Interviewer: How does a minibinder grip a long helical surface where hydrophobic patches alternate with glutamines and charges? That is the problem on this bacterial OmpH family outer membrane protein.

The target: MKPFVVGAWIATFTLLGAGAAAAQQGGGGKVAYVNTQAILKQTPGYAQAESTFTREVETYRVEVQKLQATLDSSASDFEQKSVMLSPTQRDAKRKELTGQQQKLEQRTQELQQKASTRERELLQPIQTKVNSVIEGVRAAGNYAVIFDVSAPNSGIVTADKSLDLTQRVIQQLKSGS

The starting binder: MSEEALRRAARRGNLRLFFRFFREAFEDLEREAEERGVSPVEYFEDLEDFLEDFRRFFREVLRR

Folding the sequences together gives this model.
């Protein structure tokens, strides 16, 4: 089973805006980084959220497939019978086909919105817990800033691995639930 | 399956060919999603785009 695409959704762990001015504060100037994408995927509850989302979306795909099959069957029937239909009957069948296409399009749009909303609902409690643990690690270690290297615009080209708190956050998430 | 094939079938008024291309394009979209591992959200975005294109050509093919 393929994982959620979570990278664009979790870019909220970004900078507090105070990072580089360490010369002003004595003890609050150290920094670290995490990979929030890796953390999320290893957080307890993520696999269950992924399974739930996948199962629910599969039912949406089946519903769309049924609507597509209905339209396809109606079009095939119309193609086979159109020469036997009066002009009025052909026009009625065309309106029927148009209605089926409109339903397919409308329902697909509704299900796309539903999937997006459901993904957010399932991931929100997990993201909240990840954010809380990262803040706790930041405070306990007296870090001023923890950067998220999985963010698309992190700007980090290279970094000392001793500053990588990813595994520490993961272990704390697994032990503290 | 490109919208070009759907457009050509619609311009010719060939309903049978049009729905063959529609079915094939829908199946290709499903197969690509599985093979590339696209997210469910991305899948529905792609499907919405495909159906929008289909709607435009569908009206044309039904006009005769």
């Amino acid at each position: 089973m393929k994982p959620f695409v979570v990278g664009a959704w979790i870019a909220t762990f970004t900078l507090l805006g105070a990072g580089a001015a360490a010369a002003q504060q004595g003890g609050g100037g150290k920094v670290a980084y995490v990979n929030t994408q890796a953390i999320l995927k290893q957080t307890p509850g993520y696999a269950q959220a992924e399974s739930t989302f996948t199962r629910e979306v599969e039912t949406y795909r089946v519903e769309v497939q049924k609507l597509q099959a209905t339209l396809d069957s109606s079009a095939s029937d119309f193609e086979q019978k159109s020469v036997m239909l009066s002009p009025t009957q052909r026009d009625a069948k065309r309106k029927e086909l148009t209605g089926q296409q409109q339903k397919l399009e409308q329902r697909t749009q509704e299900l796309q919105q539903k999937a997006s909303t459901r993904e957010r609902e399932l991931l929100q409690p997990i993201q909240t817990k990840v954010n809380s643990v990262i803040e706790g690690v930041r405070a306990a270690g007296n870090y001023a800033v923890i950067f998220d290297v999985s963010a698309p615009n992190s700007g980090i080209v290279t970094a000392d691995k001793s500053l990588d708190l990813t595994q520490r956050v993961i272990q704390q998430l697994k032990s503290g639930s | 399956m490109s919208e070009e094939a759907l457009r050509r079938a619609a311009r010719r008024g060939n309903l049978r060919l049009f729905f063959r291309f529609f079915r094939e394009a829908f199946e290709d979209l499903e197969r690509e999603a599985e093979e590339r591992g696209v997210s469910p959200v991305e899948y529905f975005e792609d499907l919405e785009d495909f159906l929008e294109d289909f709607r435009r050509f569908f009206r044309e093919v039904l006009r005769r």

Designer: It lays its second and third helices along that surface, with salt bridges flanking hydrophobic contacts. All structures and outcomes here are predictions, untested by experiment. In each contact, the binder's residue comes first and its target partners follow.

Interviewer: What does E34->L/E45->R do?

Designer: E34 has no stable partner, and E45 grazes Q112. The design ranks higher and becomes the baseline. L34 and R45 only brush M1 and Q112, respectively, but V41 gains S116 and L51 gains E105, so the benefit may be indirect.

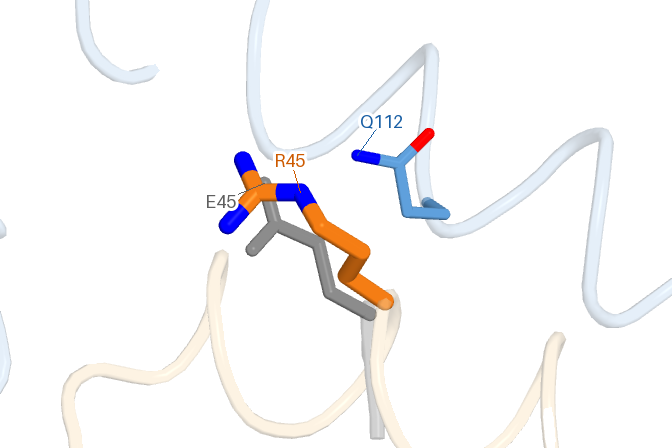
E45->R beside target Q112, with the old side chain gray, the new one orange and the target blue. The close-ups each come from a single predicted structure, whose polar contacts are dashed; only those that persist from model to model count as bonds in the text.

Interviewer: And F26->M/R55->Q?

Designer: F26 rests against V64 and Q68; R55 lies along Q101 and salt-bridges E105. Predicted binding is much weaker. M26 keeps only Q68, and Q55 loses the bridge. Either loss could matter.

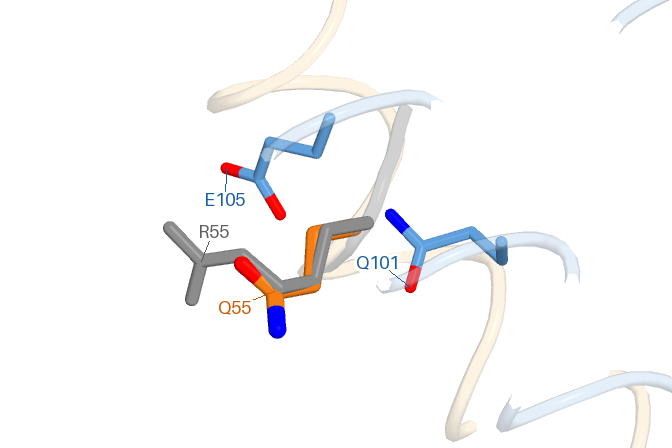
R55->Q with target Q101 and E105.

Interviewer: What about F19->M/E48->R?

Designer: F19 covers L71 and A75, while E48 meets Q109. This ranks far higher, and both swaps carry forward. M19 contacts D72 and A75; R48 keeps Q109 and hydrogen-bonds to Q112. Flexible methionine may fit better, or removing a carboxylate may suit this acid-bearing target helix.

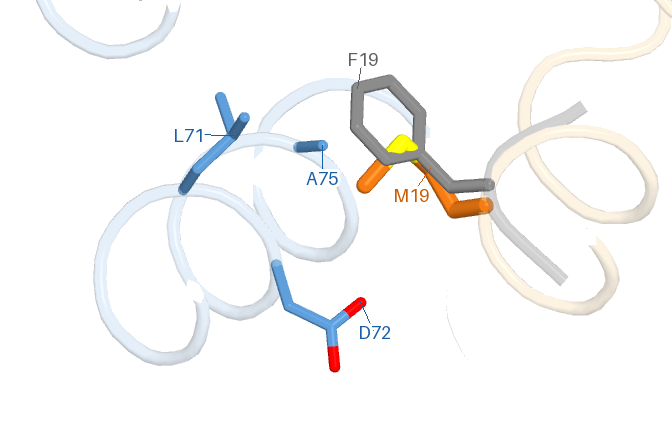
F19->M with target L71, D72 and A75.

Interviewer: How does R16->T/R48->W fare?

Designer: R16 leans on E79, and R48 on Q109 and Q112. The ranking hardly moves, so the baseline stays. T16 skims E79, and W48 keeps Q109 without the Q112 hydrogen bond, suggesting that bond is dispensable.

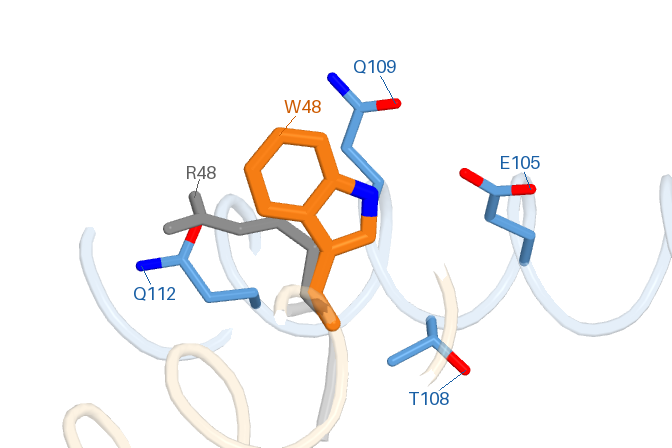
R48->W with target E105, T108, Q109 and Q112.

Interviewer: And R23->K/P40->L/R48->Q/R55->K?

Designer: R23 pairs with D72, P40 sits on F53 and V57, R48 meets Q109 and Q112, and R55 meets Q101 and E105. The calculation strongly disfavors this design. K23 loses its salt bridge and Q48 its hydrogen bond, although K55 still bridges and L40 adds the target's N-terminus. Extra contacts evidently guarantee nothing, but no single swap can be blamed.

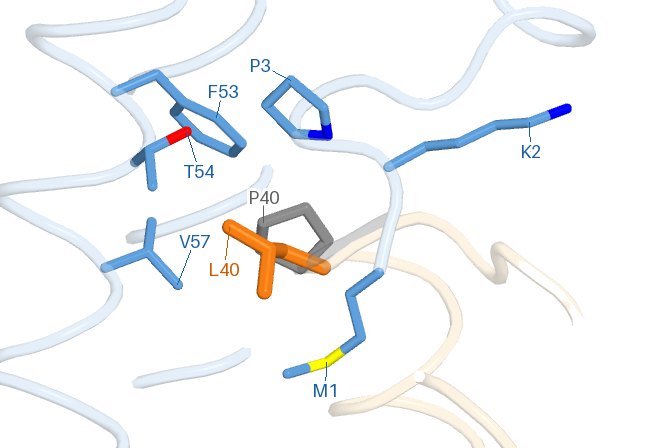
P40->L with target M1, K2, P3, F53 and V57.

Interviewer: What happens with F26->M/V41->A/Y43->F/R48->Q?

Designer: F26 covers V64 and Q68; V41 touches F53, A115, S116 and E119; Y43 grazes R61; R48 reaches Q109 and Q112. A much weaker binder is expected. F43 settles against F4 and R61, but M26 disengages, A41 makes only glancing contacts, and Q48 loses Q112. Smaller side chains plausibly leave the interface underfilled.

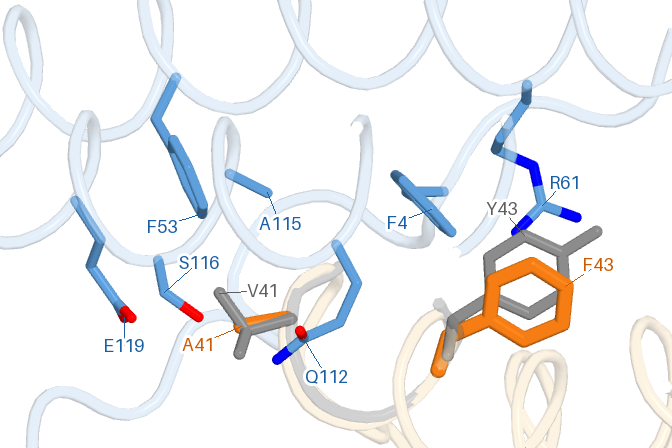
V41->A/Y43->F with target F4, F53, R61, S116 and E119.

Interviewer: And F22->D/P40->Y/F44->R/L62->I?

Designer: F22 touches Q68; P40 touches F53 and V57; F44 sits among Y60, R61 and Q112; L62 meets L97 and makes a backbone hydrogen bond to R94. The design ranks far lower. No reliable binding arrangement emerges, perhaps because charges replace aromatic rings in packed positions.

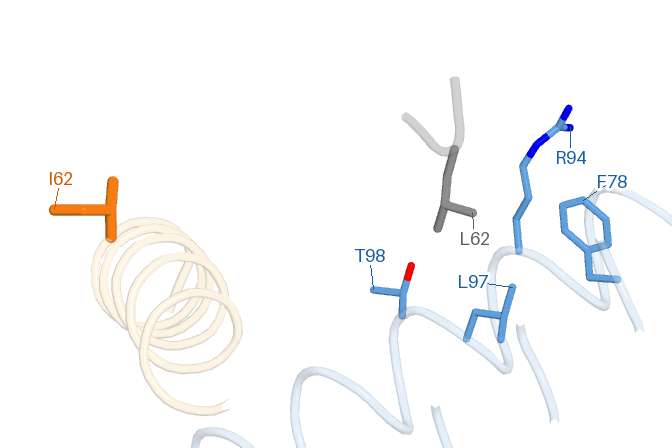
L62->I, superimposed on the baseline pose, with target F78, R94, L97 and T98.

Interviewer: What about R8->E/F21->T/E30->Y/R63->A?

Designer: Of these, only E30 steadily engages the target, salt-bridging R61 and hydrogen-bonding to Q65. This design is predicted to bind more tightly and becomes the baseline. Y30 lies against R61, while F26 gains Q65 and R59 hydrogen-bonds to Q101. A ring may suit arginine's flat guanidinium group, though the other swaps could contribute.

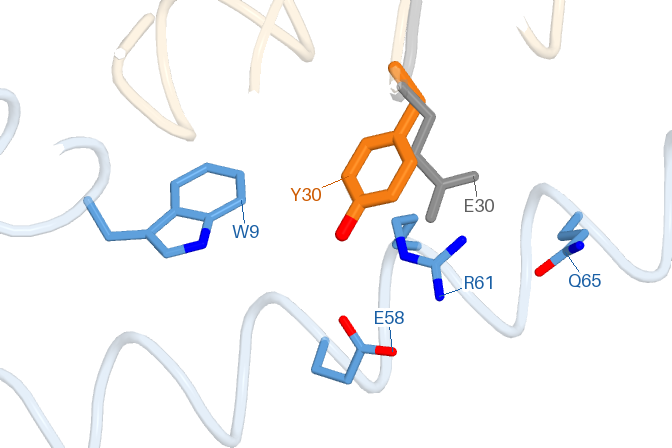
E30->Y with target W9, E58, R61 and Q65.

Interviewer: And V38->L/E52->K/R59->E/R64->Q?

Designer: V38, in a loop, brushes A8 and W9. E52 sits near the like-charged E105, R59 bonds to Q101, and R64 has a backbone hydrogen bond with R94. Predicted binding is about the same, leaving the baseline in place. L38 gains a backbone bond to K2 and K52 removes the repulsion, but E59 and Q64 lose their partners. Gains and losses may cancel.

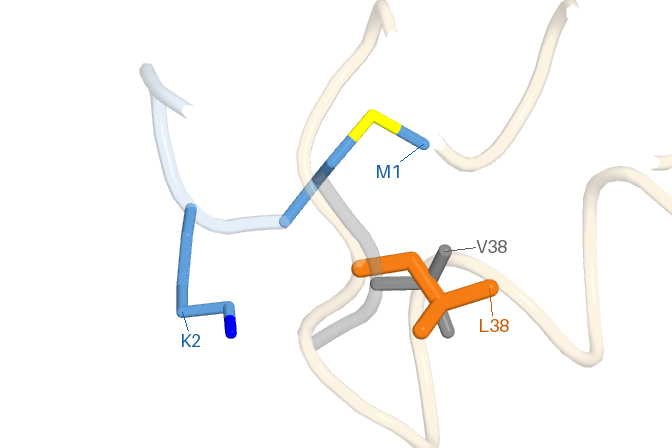
V38->L with target M1 and K2.

Interviewer: How about R23->H/E52->I?

Designer: R23 salt-bridges D72, and E52 neighbors E105. The calculation has no clear preference, so neither swap is kept. H23 hydrogen-bonds to Q68 instead, and I52 grazes E105. The bridge seems replaceable, at least in this combination.

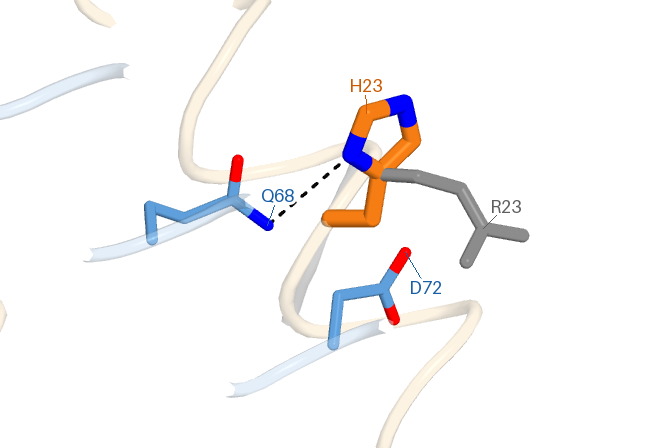
R23->H with target Q68 and D72.

Interviewer: What does F22->Y/L47->Q do?

Designer: F22 rests on Q68, and L47 on T108. The design is predicted to bind far more weakly. Y22 keeps Q68, but Q47 leaves T108 and only skims Q112, and the binder shifts. A polar amide may suit leucine's site poorly, though the added hydroxyl could also interfere.

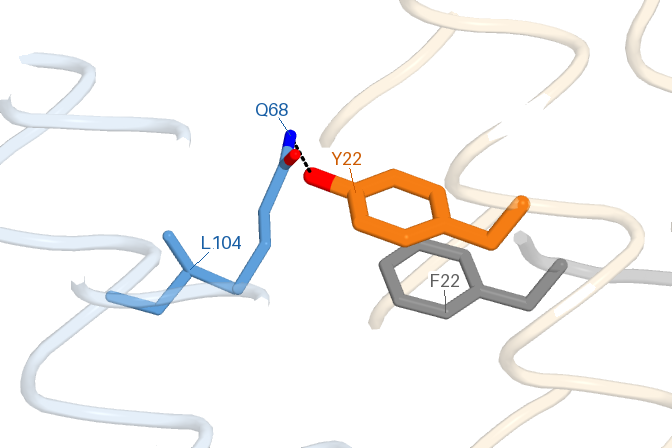
F22->Y with target Q68 and L104.

Interviewer: And R45->K/L47->Y?

Designer: R45 brushes Q112, while L47 contacts T108. This ranks far lower. K45 behaves much like arginine, but Y47 spans T108 and V64, and F26 loses V64. The larger ring probably crowds its neighbor, although that swap is not isolated.

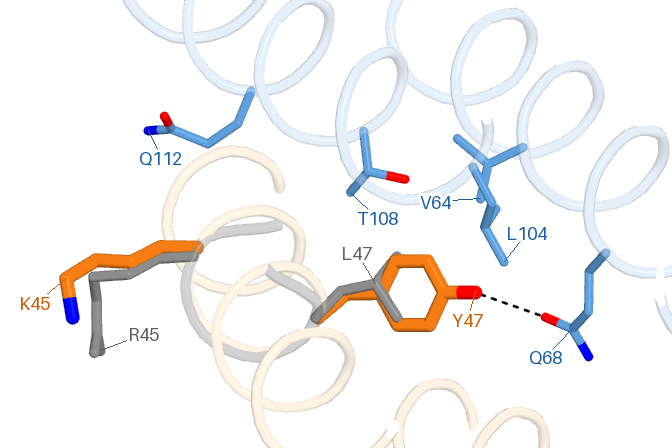
R45->K/L47->Y with target V64, Q68, L104, T108 and Q112.

Interviewer: What about Y30->D/E35->K/L47->D/R59->P?

Designer: Y30 meets R61, L47 meets T108, and R59 bonds to Q101; E35 has no regular partner. The design is heavily disfavored by the calculation, and its placement is too uncertain to assign contacts. Burying aspartate and putting proline within a helix are both plausible costs.

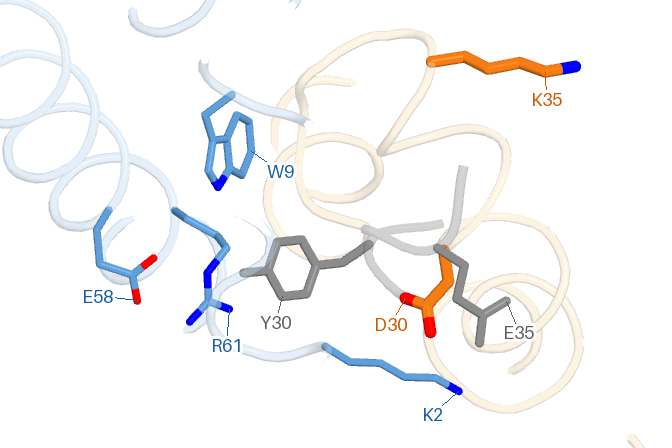
Y30->D/E35->K, superimposed on the baseline pose, with target K2, W9, E58 and R61.

Interviewer: And M19->K/E52->D?

Designer: M19 sits against A75, and E52 near E105. This is expected to be a much weaker binder. K19 keeps A75, hydrogen-bonds to S76 and salt-bridges E79, while D52 still faces a like charge. Meanwhile L15 loses F78, R23 loses D72, and L51 loses E105. The new polar bonds may not repay the disturbed packing.

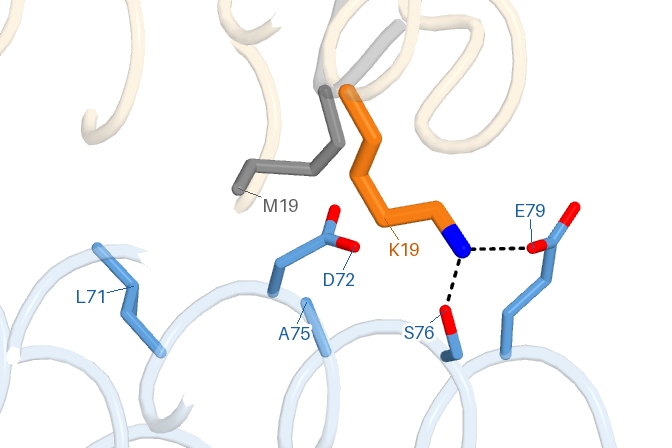
M19->K with target D72, A75, S76 and E79.

Interviewer: How does S39->D/P40->A/F44->Q/L62->R fare?

Designer: S39 grazes A8 and W9; P40 covers W9, F53 and V57; F44 nestles among V57, Y60, R61 and Q112; L62 holds R94 and L97. It ranks far lower, with no dependable pose. Stripping hydrophobic packing from both ends of the binder's third helix is a likely cause.

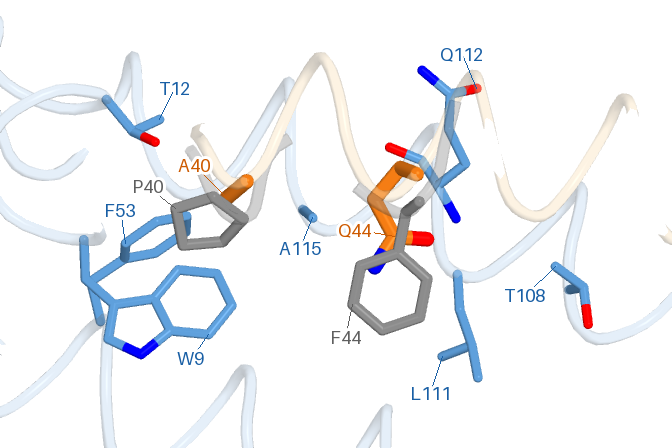
P40->A/F44->Q, superimposed on the baseline pose, with target W9, F53, L111 and Q112.

Interviewer: Which design comes out best overall?

Designer: The one carrying R8->E/F19->M/F21->T/E30->Y/E34->L/E45->R/E48->R/R63->A. It ranks far higher than the start, with a confidently predicted interface.

Its sequence: MSEEALREAARRGNLRLFMRTFREAFEDLYREALERGVSPVEYFRDLRDFLEDFRRFFREVLAR

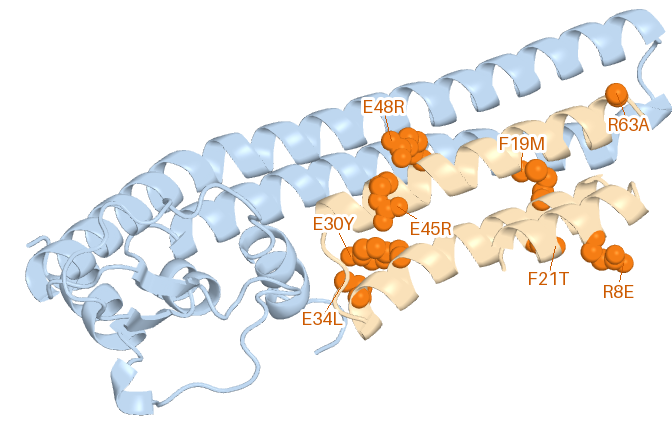
The final complex, with the target pale blue, the binder pale orange and the changed side chains as orange spheres.

Interviewer: So what does this target want from a binder?

Designer: The predictions favor a long, closely fitted hydrophobic face. On the binder's third helix, P40 and F44 cover the patch around target V57, V41 meets A115, L47 meets T108, and L51 meets L104. F54, F58 and L62 continue across target L71, Q101 and L97. On the second helix, L15 meets F78 and M19 meets A75, while rings at 22, 26 and 30 cover target Q68, V64 and R61.

Along the edges, the favored designs have a large side chain at binder position 48 against Q109 and a positive charge at 55 facing E105. Binder positions 16, 23 and 59 look more forgiving.

Since every swap has companions, the cautions are inferences. The predictions favor keeping position 47 aliphatic and leucine-sized, retaining the rings at 26 and 44, and avoiding charge at 19, 22, 44 and 47, even where it offers a new salt bridge.